The target is a CoA-binding domain-containing protein from Gordonia.

Target sequence: MSTTDEVVEQILRTYDTITVVGASANPSKAANEVPAYMAEHGWRIIPVNPHADEIVGEKVYRTLADVPEQVGLVDVFRPSEDAPEVARQAVAAGATALWLQLGIESDEARAIAEDAGLLYVEDRCLIIEQRRTGLTAPRS

Starting minibinder sequence: DSDEEEEEKIVLVMFKEIKVEFKKKIKENGDDDDFDDDDIKQKFFLFAYRHLSDHFPPEKAYRAIQKLKKLGKKYF

All structures and binding outcomes here are computed predictions, not measurements.

## Mutant 1

Binder D39 rests against target K29 and hydrogen-bonds to the A30 backbone, while binder R50 forms a salt bridge with target E33. Is complex formation favoured by D to E at position 39 with R to D at position 50?

It is predicted to be disfavoured, so the starting design stays. No reliable bound structure emerges, and neither substitution can be blamed alone.

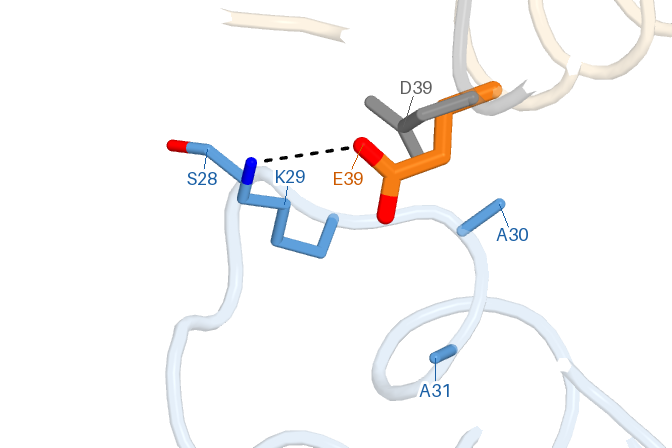
D to E at position 39, with the old side chain gray, the new one orange, and target S28, K29, A30 and A31 blue. The close-ups each come from a single predicted structure, whose polar contacts are dashed; only those that persist from model to model count as bonds in the text.

## Mutant 2

In a binder loop, D34 makes a backbone hydrogen bond to target K29. How does D to G at position 34 affect the thermodynamic favourability of binding?

Predicted favourability is about the same, and the substitution is not kept. The binding geometry is uncertain, but a backbone bond may need no particular side chain.

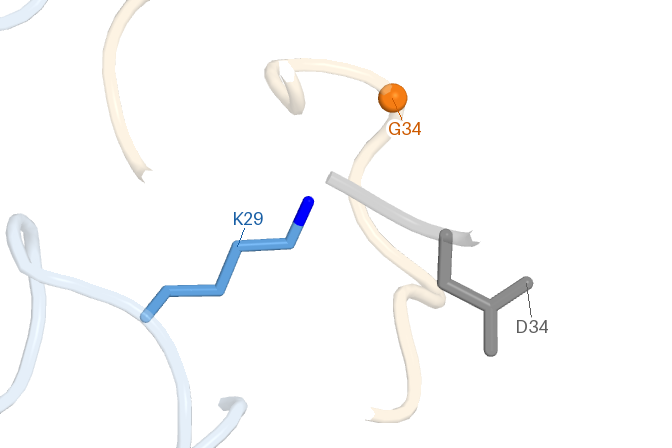
D to G at position 34 near target K29, with the mutant overlaid on the earlier pose.

## Mutant 3

Binder R50, in helix 2, pairs with target E33. Can you tell whether R to G at position 50 makes a weaker binder?

Not weaker in the prediction, just about equivalent, and the starting design remains. Although the mutant cannot be placed reliably, glycine cannot form that salt bridge, which suggests the bridge adds little.

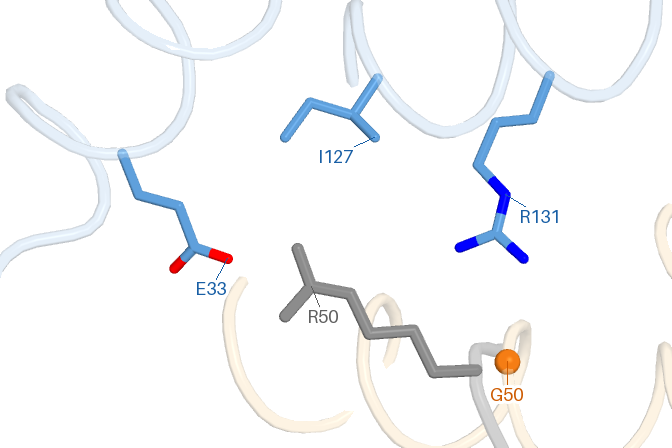
R to G at position 50, with target E33, I127 and R131.

## Mutant 4

In binder helix 3, E59 grazes target R132, while Y62 hydrogen-bonds to target D5 and R124 and lies against I128, E129 and R132. Do E to R at position 59 and Y to L at position 62 favour or disfavour complex formation?

They disfavour it in the model, and both are dropped. There is no trustworthy structure to inspect. Leucine lacks tyrosine's hydroxyl, and the new arginine might repel target R132, so either could contribute.

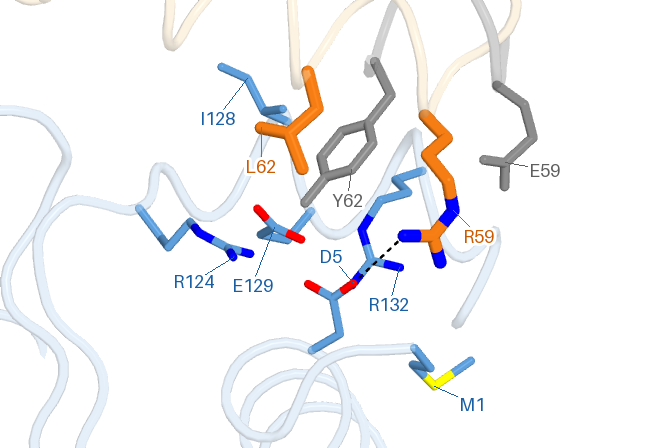
Y to L at position 62 and E to R at position 59, with target D5, R124, I128, E129 and R132.

## Mutant 5

Binder L46, in helix 2, nestles against target C125, I127 and I128. What does L to Q at position 46 do to the favourability of binding?

Computed favourability goes down, so leucine stays. The new contacts are uncertain, but a polar amide probably suits this hydrophobic patch poorly, since burying it means giving up bonds to water.

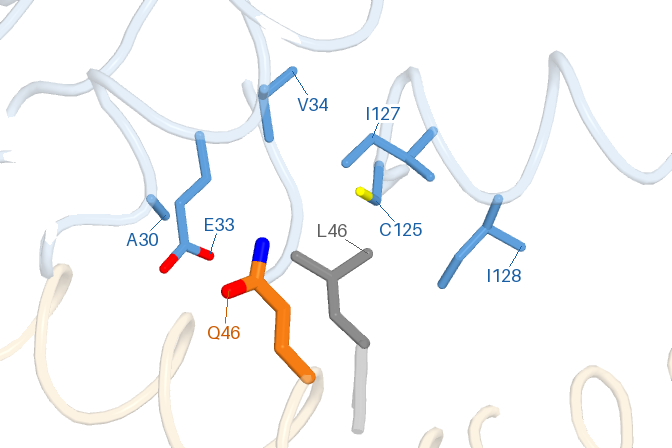
L to Q at position 46, with target residues including C125, I127 and I128.

## Mutant 6

In binder helix 2, K41 only brushes target G103, and R50 pairs with target E33. Do K to F at position 41 and R to Y at position 50 weaken binding?

No, predicted binding is in fact stronger, and this becomes the best design so far. F41 settles against target L102 and G103, and Y50 against target R131. Covering nonpolar surface with aromatic rings plausibly helps, though their shares cannot be separated.

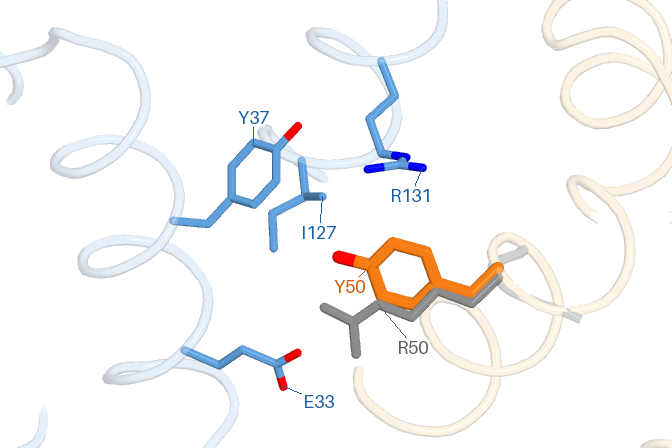
R to Y at position 50, with target E33, Y37, I127 and R131.

## Mutant 7

In the same helix, binder D38 skims target P79 and G103. Binder Q42 contacts target A30, F77 and L102 and hydrogen-bonds to the L102 backbone. Is complex formation favoured by D to I at position 38 with Q to W at position 42?

Formation is predicted to be disfavoured, and neither is kept. I38 meets target P79, and W42 spreads across target A30, V34, F77, Q101, L102 and C125. However, the backbone bond disappears, binder F35 loses target K29, and binder K43 loses target A30 and E33. The bulky ring may gain its contacts at its neighbours' expense.

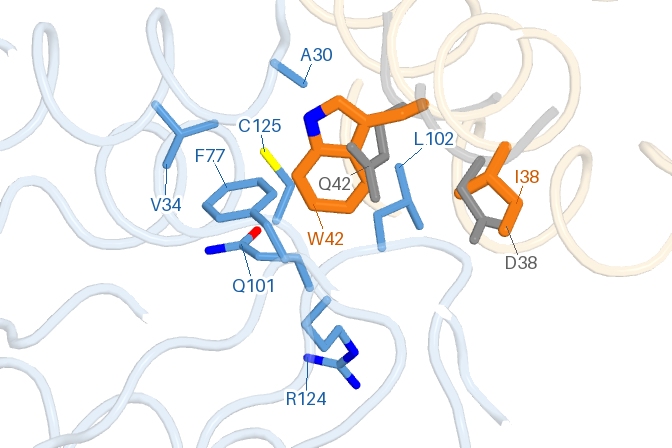
Q to W at position 42 and D to I at position 38, with target A30, V34, F77, Q101, L102 and C125.

## Mutant 8

Binder Q42 bonds to the target's L102 backbone, and Y49, further along helix 2, lies against target I128 and R131. How does binding favourability respond to Q to D at position 42 with Y to L at position 49?

It falls sharply in the prediction, and the pair is discarded. No dependable complex is available to explain this. Aspartate may be too short to replace glutamine and normally cannot donate a side-chain hydrogen bond, while leucine offers less surface than tyrosine.

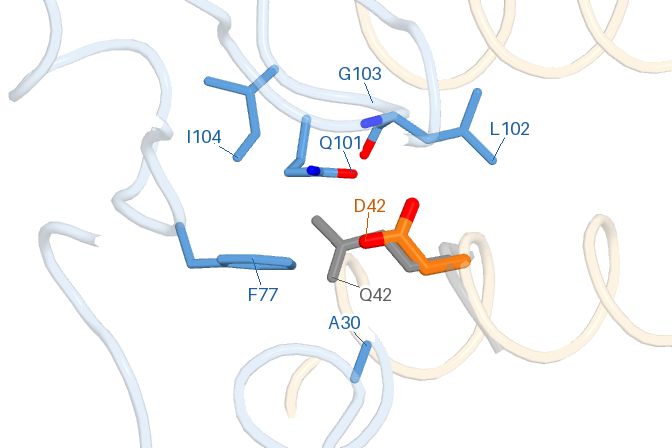
Q to D at position 42, overlaid on the earlier pose, with target A30, F77, Q101 and L102.

## Mutant 9

In binder helix 2, K43 touches target A30 and forms a salt bridge with target E33, whereas S53 has no steady partner. Would K to T at position 43 with S to L at position 53 give a weaker binder?

On the contrary, the modelled binder is stronger, and both are carried forward. T43 hydrogen-bonds to the target's A30 backbone, and L53 reaches target R131. Binder D34 and D39 gain salt bridges to target K29, and D34 bonds to target N26, although D39 and Q42 lose contacts with target A30. A better fit around the K29 loop may outweigh those losses.

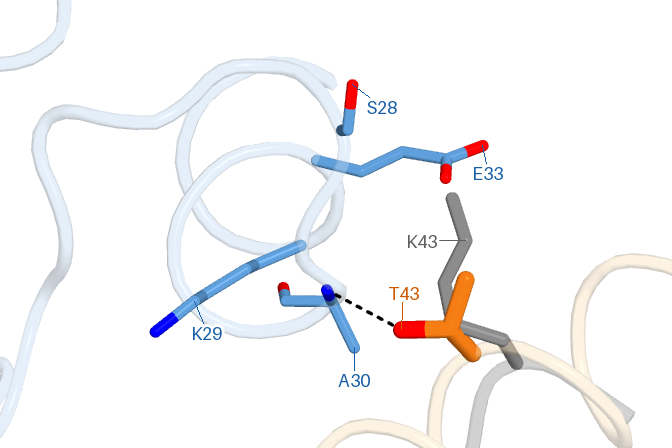
K to T at position 43, with target S28, K29, A30 and E33.

## Mutant 10

Binder D38 lightly touches target P79 and G103, while Q42 sits against target F77 and L102, keeping its backbone bond. Do D to T at position 38 and Q to Y at position 42 favour complex formation?

They are predicted to disfavour it strongly, so the best design so far stands. T38 contacts target I104, and binder K73 gains a salt bridge to target E105. Y42 covers a broad patch and bonds to target Q101 instead of the L102 backbone. That exchange may be costly, but this pair cannot isolate it.

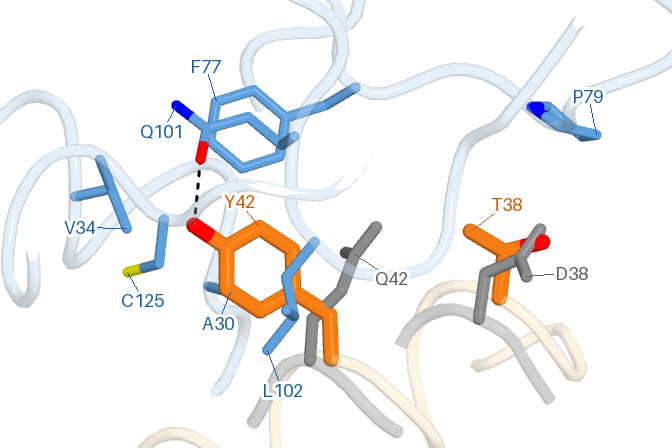
Q to Y at position 42 and D to T at position 38, with target F77, P79, Q101 and L102.

## Mutant 11

The ring of binder Y49 leans on target I128 and R131. How is the favourability of binding affected by Y to E at position 49?

Computed favourability drops steeply, and tyrosine is retained. The mutant has no well-defined placement. A possible charge pair with R131 seems a poor substitute for a ring that covers both isoleucine and arginine.

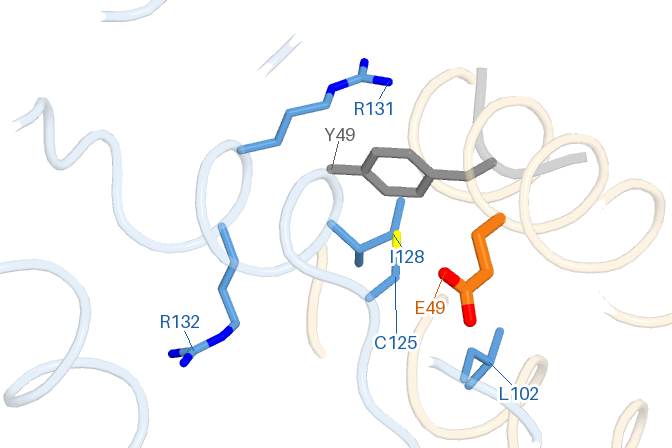
Y to E at position 49, with target residues including I128, R131 and R132.

## Mutant 12

Binder Q42 touches target F77 and L102 and bonds to the latter's backbone. Does Q to Y at position 42, on its own, make a weaker binder?

Yes, a far weaker one in the prediction, so glutamine stays. Y42 again bonds to target Q101 instead of L102, and binder F41 loses its hold on target L102 and G103. Tyrosine alone is enough to do the damage, suggesting that this site rewards glutamine's size and backbone bond over wider contact.

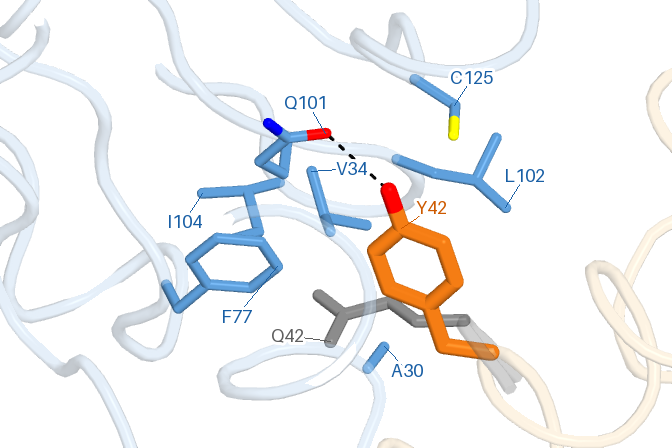
Q to Y at position 42, with target A30, F77, Q101, L102 and C125.

## Mutant 13

Binder loop residue F35 lies over target S28 and K29. Is complex formation favoured or disfavoured by F to D at position 35?

Disfavoured, according to the model, and the substitution is dropped. D35 hardly reaches K29 despite their opposite charges. Binder D34 loses its hydrogen bonds to target N26 and K29, and binder D39 its salt bridge to K29. The ring probably helps seat the whole loop.

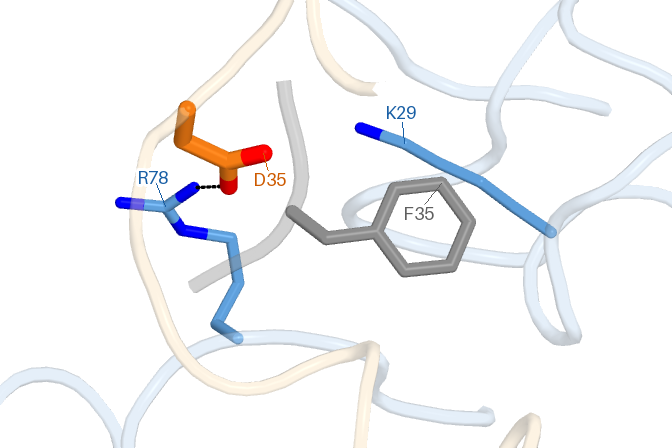
F to D at position 35, with the old binder overlaid on the new pose beside target K29 and R78.

## Mutant 14

Binder F35 covers target S28 and K29, and binder Y50 rests on target R131. What happens to binding favourability with F to W at position 35 and Y to D at position 50?

Predicted favourability goes up, making this the best design so far. W35 keeps the same partners, and D50 forms a salt bridge with R131. Binder L46 gains contact with target A30 and C125, while binder D34 loses target N26 and binder L53 loses R131. The larger ring, the charge pair or both could be responsible.

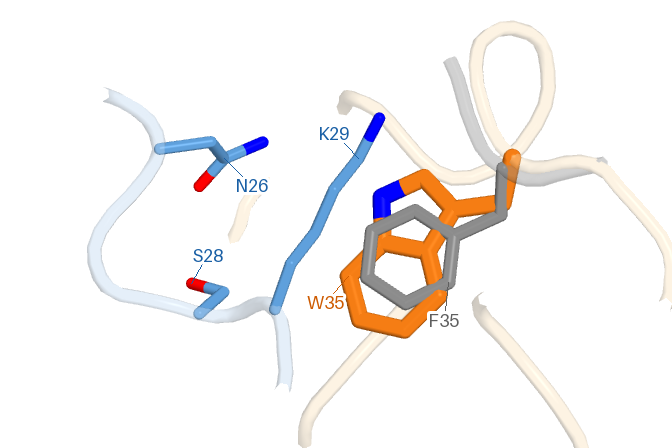
F to W at position 35, with target N26, S28 and K29.

## Mutant 15

Binder K69, in helix 3, touches target L102 and holds target D123 through packing, a salt bridge and a bond to its backbone, though it sits near the positive R124. Is the binder weaker with K to N at position 69?

Yes, it is predicted to be weaker, and lysine stays. N69 makes only a hydrogen bond to D123. Lysine's reach and charge appear to be worth more than relief from any repulsion by R124.

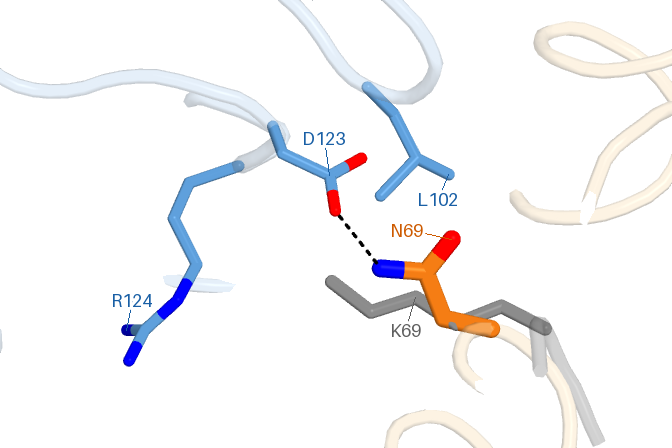
K to N at position 69, with target L102, D123 and R124.

## Mutant 16

Binder D38 grazes target P79 and G103. Binder Y62 now hydrogen-bonds to target R124 and E129 and presses against I128, E129 and R132. Is complex formation favoured by D to V at position 38 with Y to D at position 62?

It is heavily disfavoured in the prediction, and neither is adopted. V38 meets target P79 and binder N29 meets target S28, but D62 scarcely reaches I128 and R132. Binder Q42 also loses packing against target L102, and binder K73 its bond to the target's G103 backbone. Losing tyrosine's ring and hydroxyl is a likely cause, though valine may contribute.

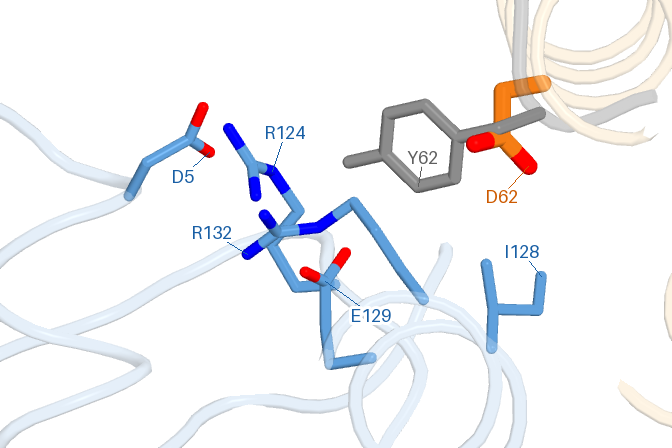
Y to D at position 62, with target D5, R124, I128, E129 and R132.

## Mutant 17

Binder D34 now makes only glancing contact with target K29. How does D to E at position 34 affect the favourability of binding?

It is essentially unaffected in the model, so aspartate remains. E34 makes a backbone hydrogen bond to K29. Together with the glycine mutant, this suggests that the side chain matters little here.

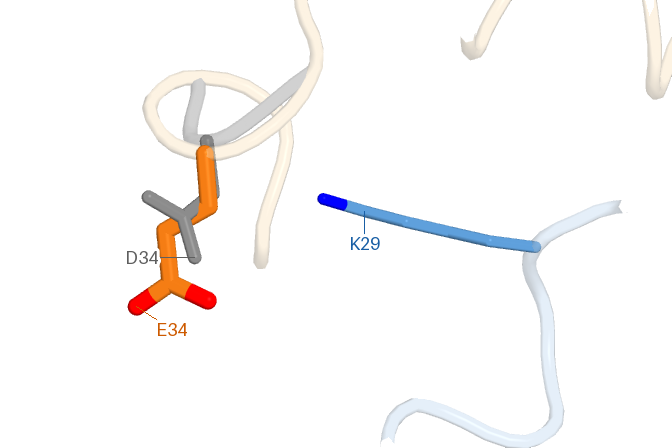
D to E at position 34, with target K29.

## Mutant 18

Binder loop residue D31 hydrogen-bonds to target N26, and binder D50 pairs with target R131. Can you tell whether D to H at position 31 with D to A at position 50 weakens binding?

Yes, computed binding is weaker, and both aspartates stay. Neither new residue finds a steady partner, although binder L53 regains R131. Either lost polar contact could explain the decline.

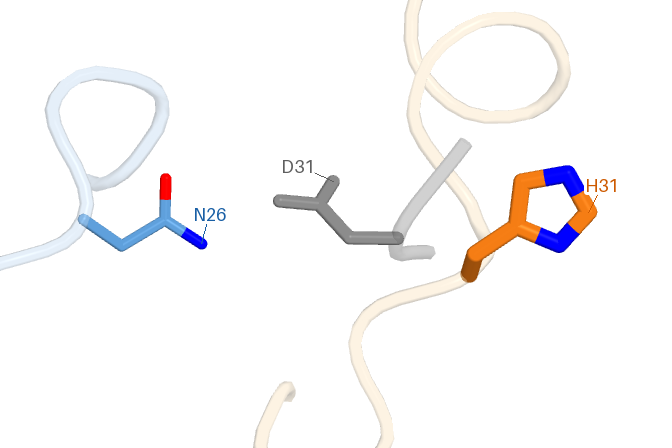
D to H at position 31, with target N26.

## Mutant 19

Binder F45, in helix 2, sits against target L102. Does F to V at position 45 favour or disfavour complex formation?

Formation is predicted to be favoured, and valine is kept. V45 still touches L102, and binder I65 gains contact with target I128, while binder L46 loses target A30 and C125. The smaller side chain may let helix 3 settle closer, but these mixed changes do not clearly explain the gain.

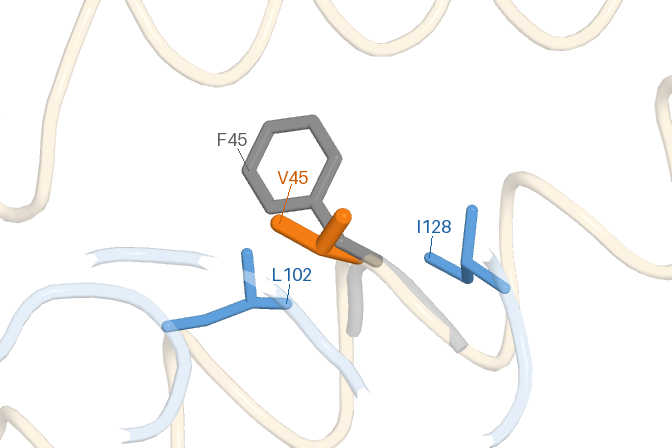
F to V at position 45, with target L102 and I128.

## The resulting design

Mutant 19 is the best overall and is predicted to bind far better than the starting design. It differs from the start by carrying W35, F41, T43, V45, D50 and L53.

Final sequence: DSDEEEEEKIVLVMFKEIKVEFKKKIKENGDDDDWDDDDIFQTFVLFAYDHLLDHFPPEKAYRAIQKLKKLGKKYF

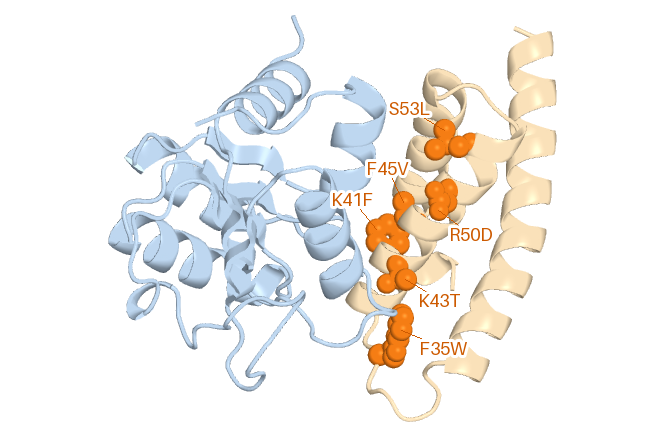
The final complex, with the target pale blue, the binder pale orange and side chains that differ from the start as orange spheres.

## What this target wants

The predictions favour nonpolar cover for target L102, I127 and I128, supplied by binder F41, V45, L46, Y49 and I65. Valine does better than phenylalanine at position 45, while glutamine at 46 and especially glutamate at 49 are worth avoiding.

They also favour well-placed polar groups: binder Q42 for the target's L102 backbone, Y62 for target R124 and E129, and the long, positive K69 for target D123. Every mutant replacing one of these fares worse, although Y62 is only changed alongside another residue. Large rings at position 42 do poorly even though they touch more of the target.

At the target's S28 and K29, the predictions prefer an aromatic residue to aspartate at binder position 35, with D39 nearby pairing with K29. Binder T43 bonds to the target's A30 backbone and D50 pairs with target R131, but these, like W35, F41 and L53, arrive in double mutants, so their individual value is uncertain. Binder position 34, whose contact runs through the backbone, appears to leave room for choice.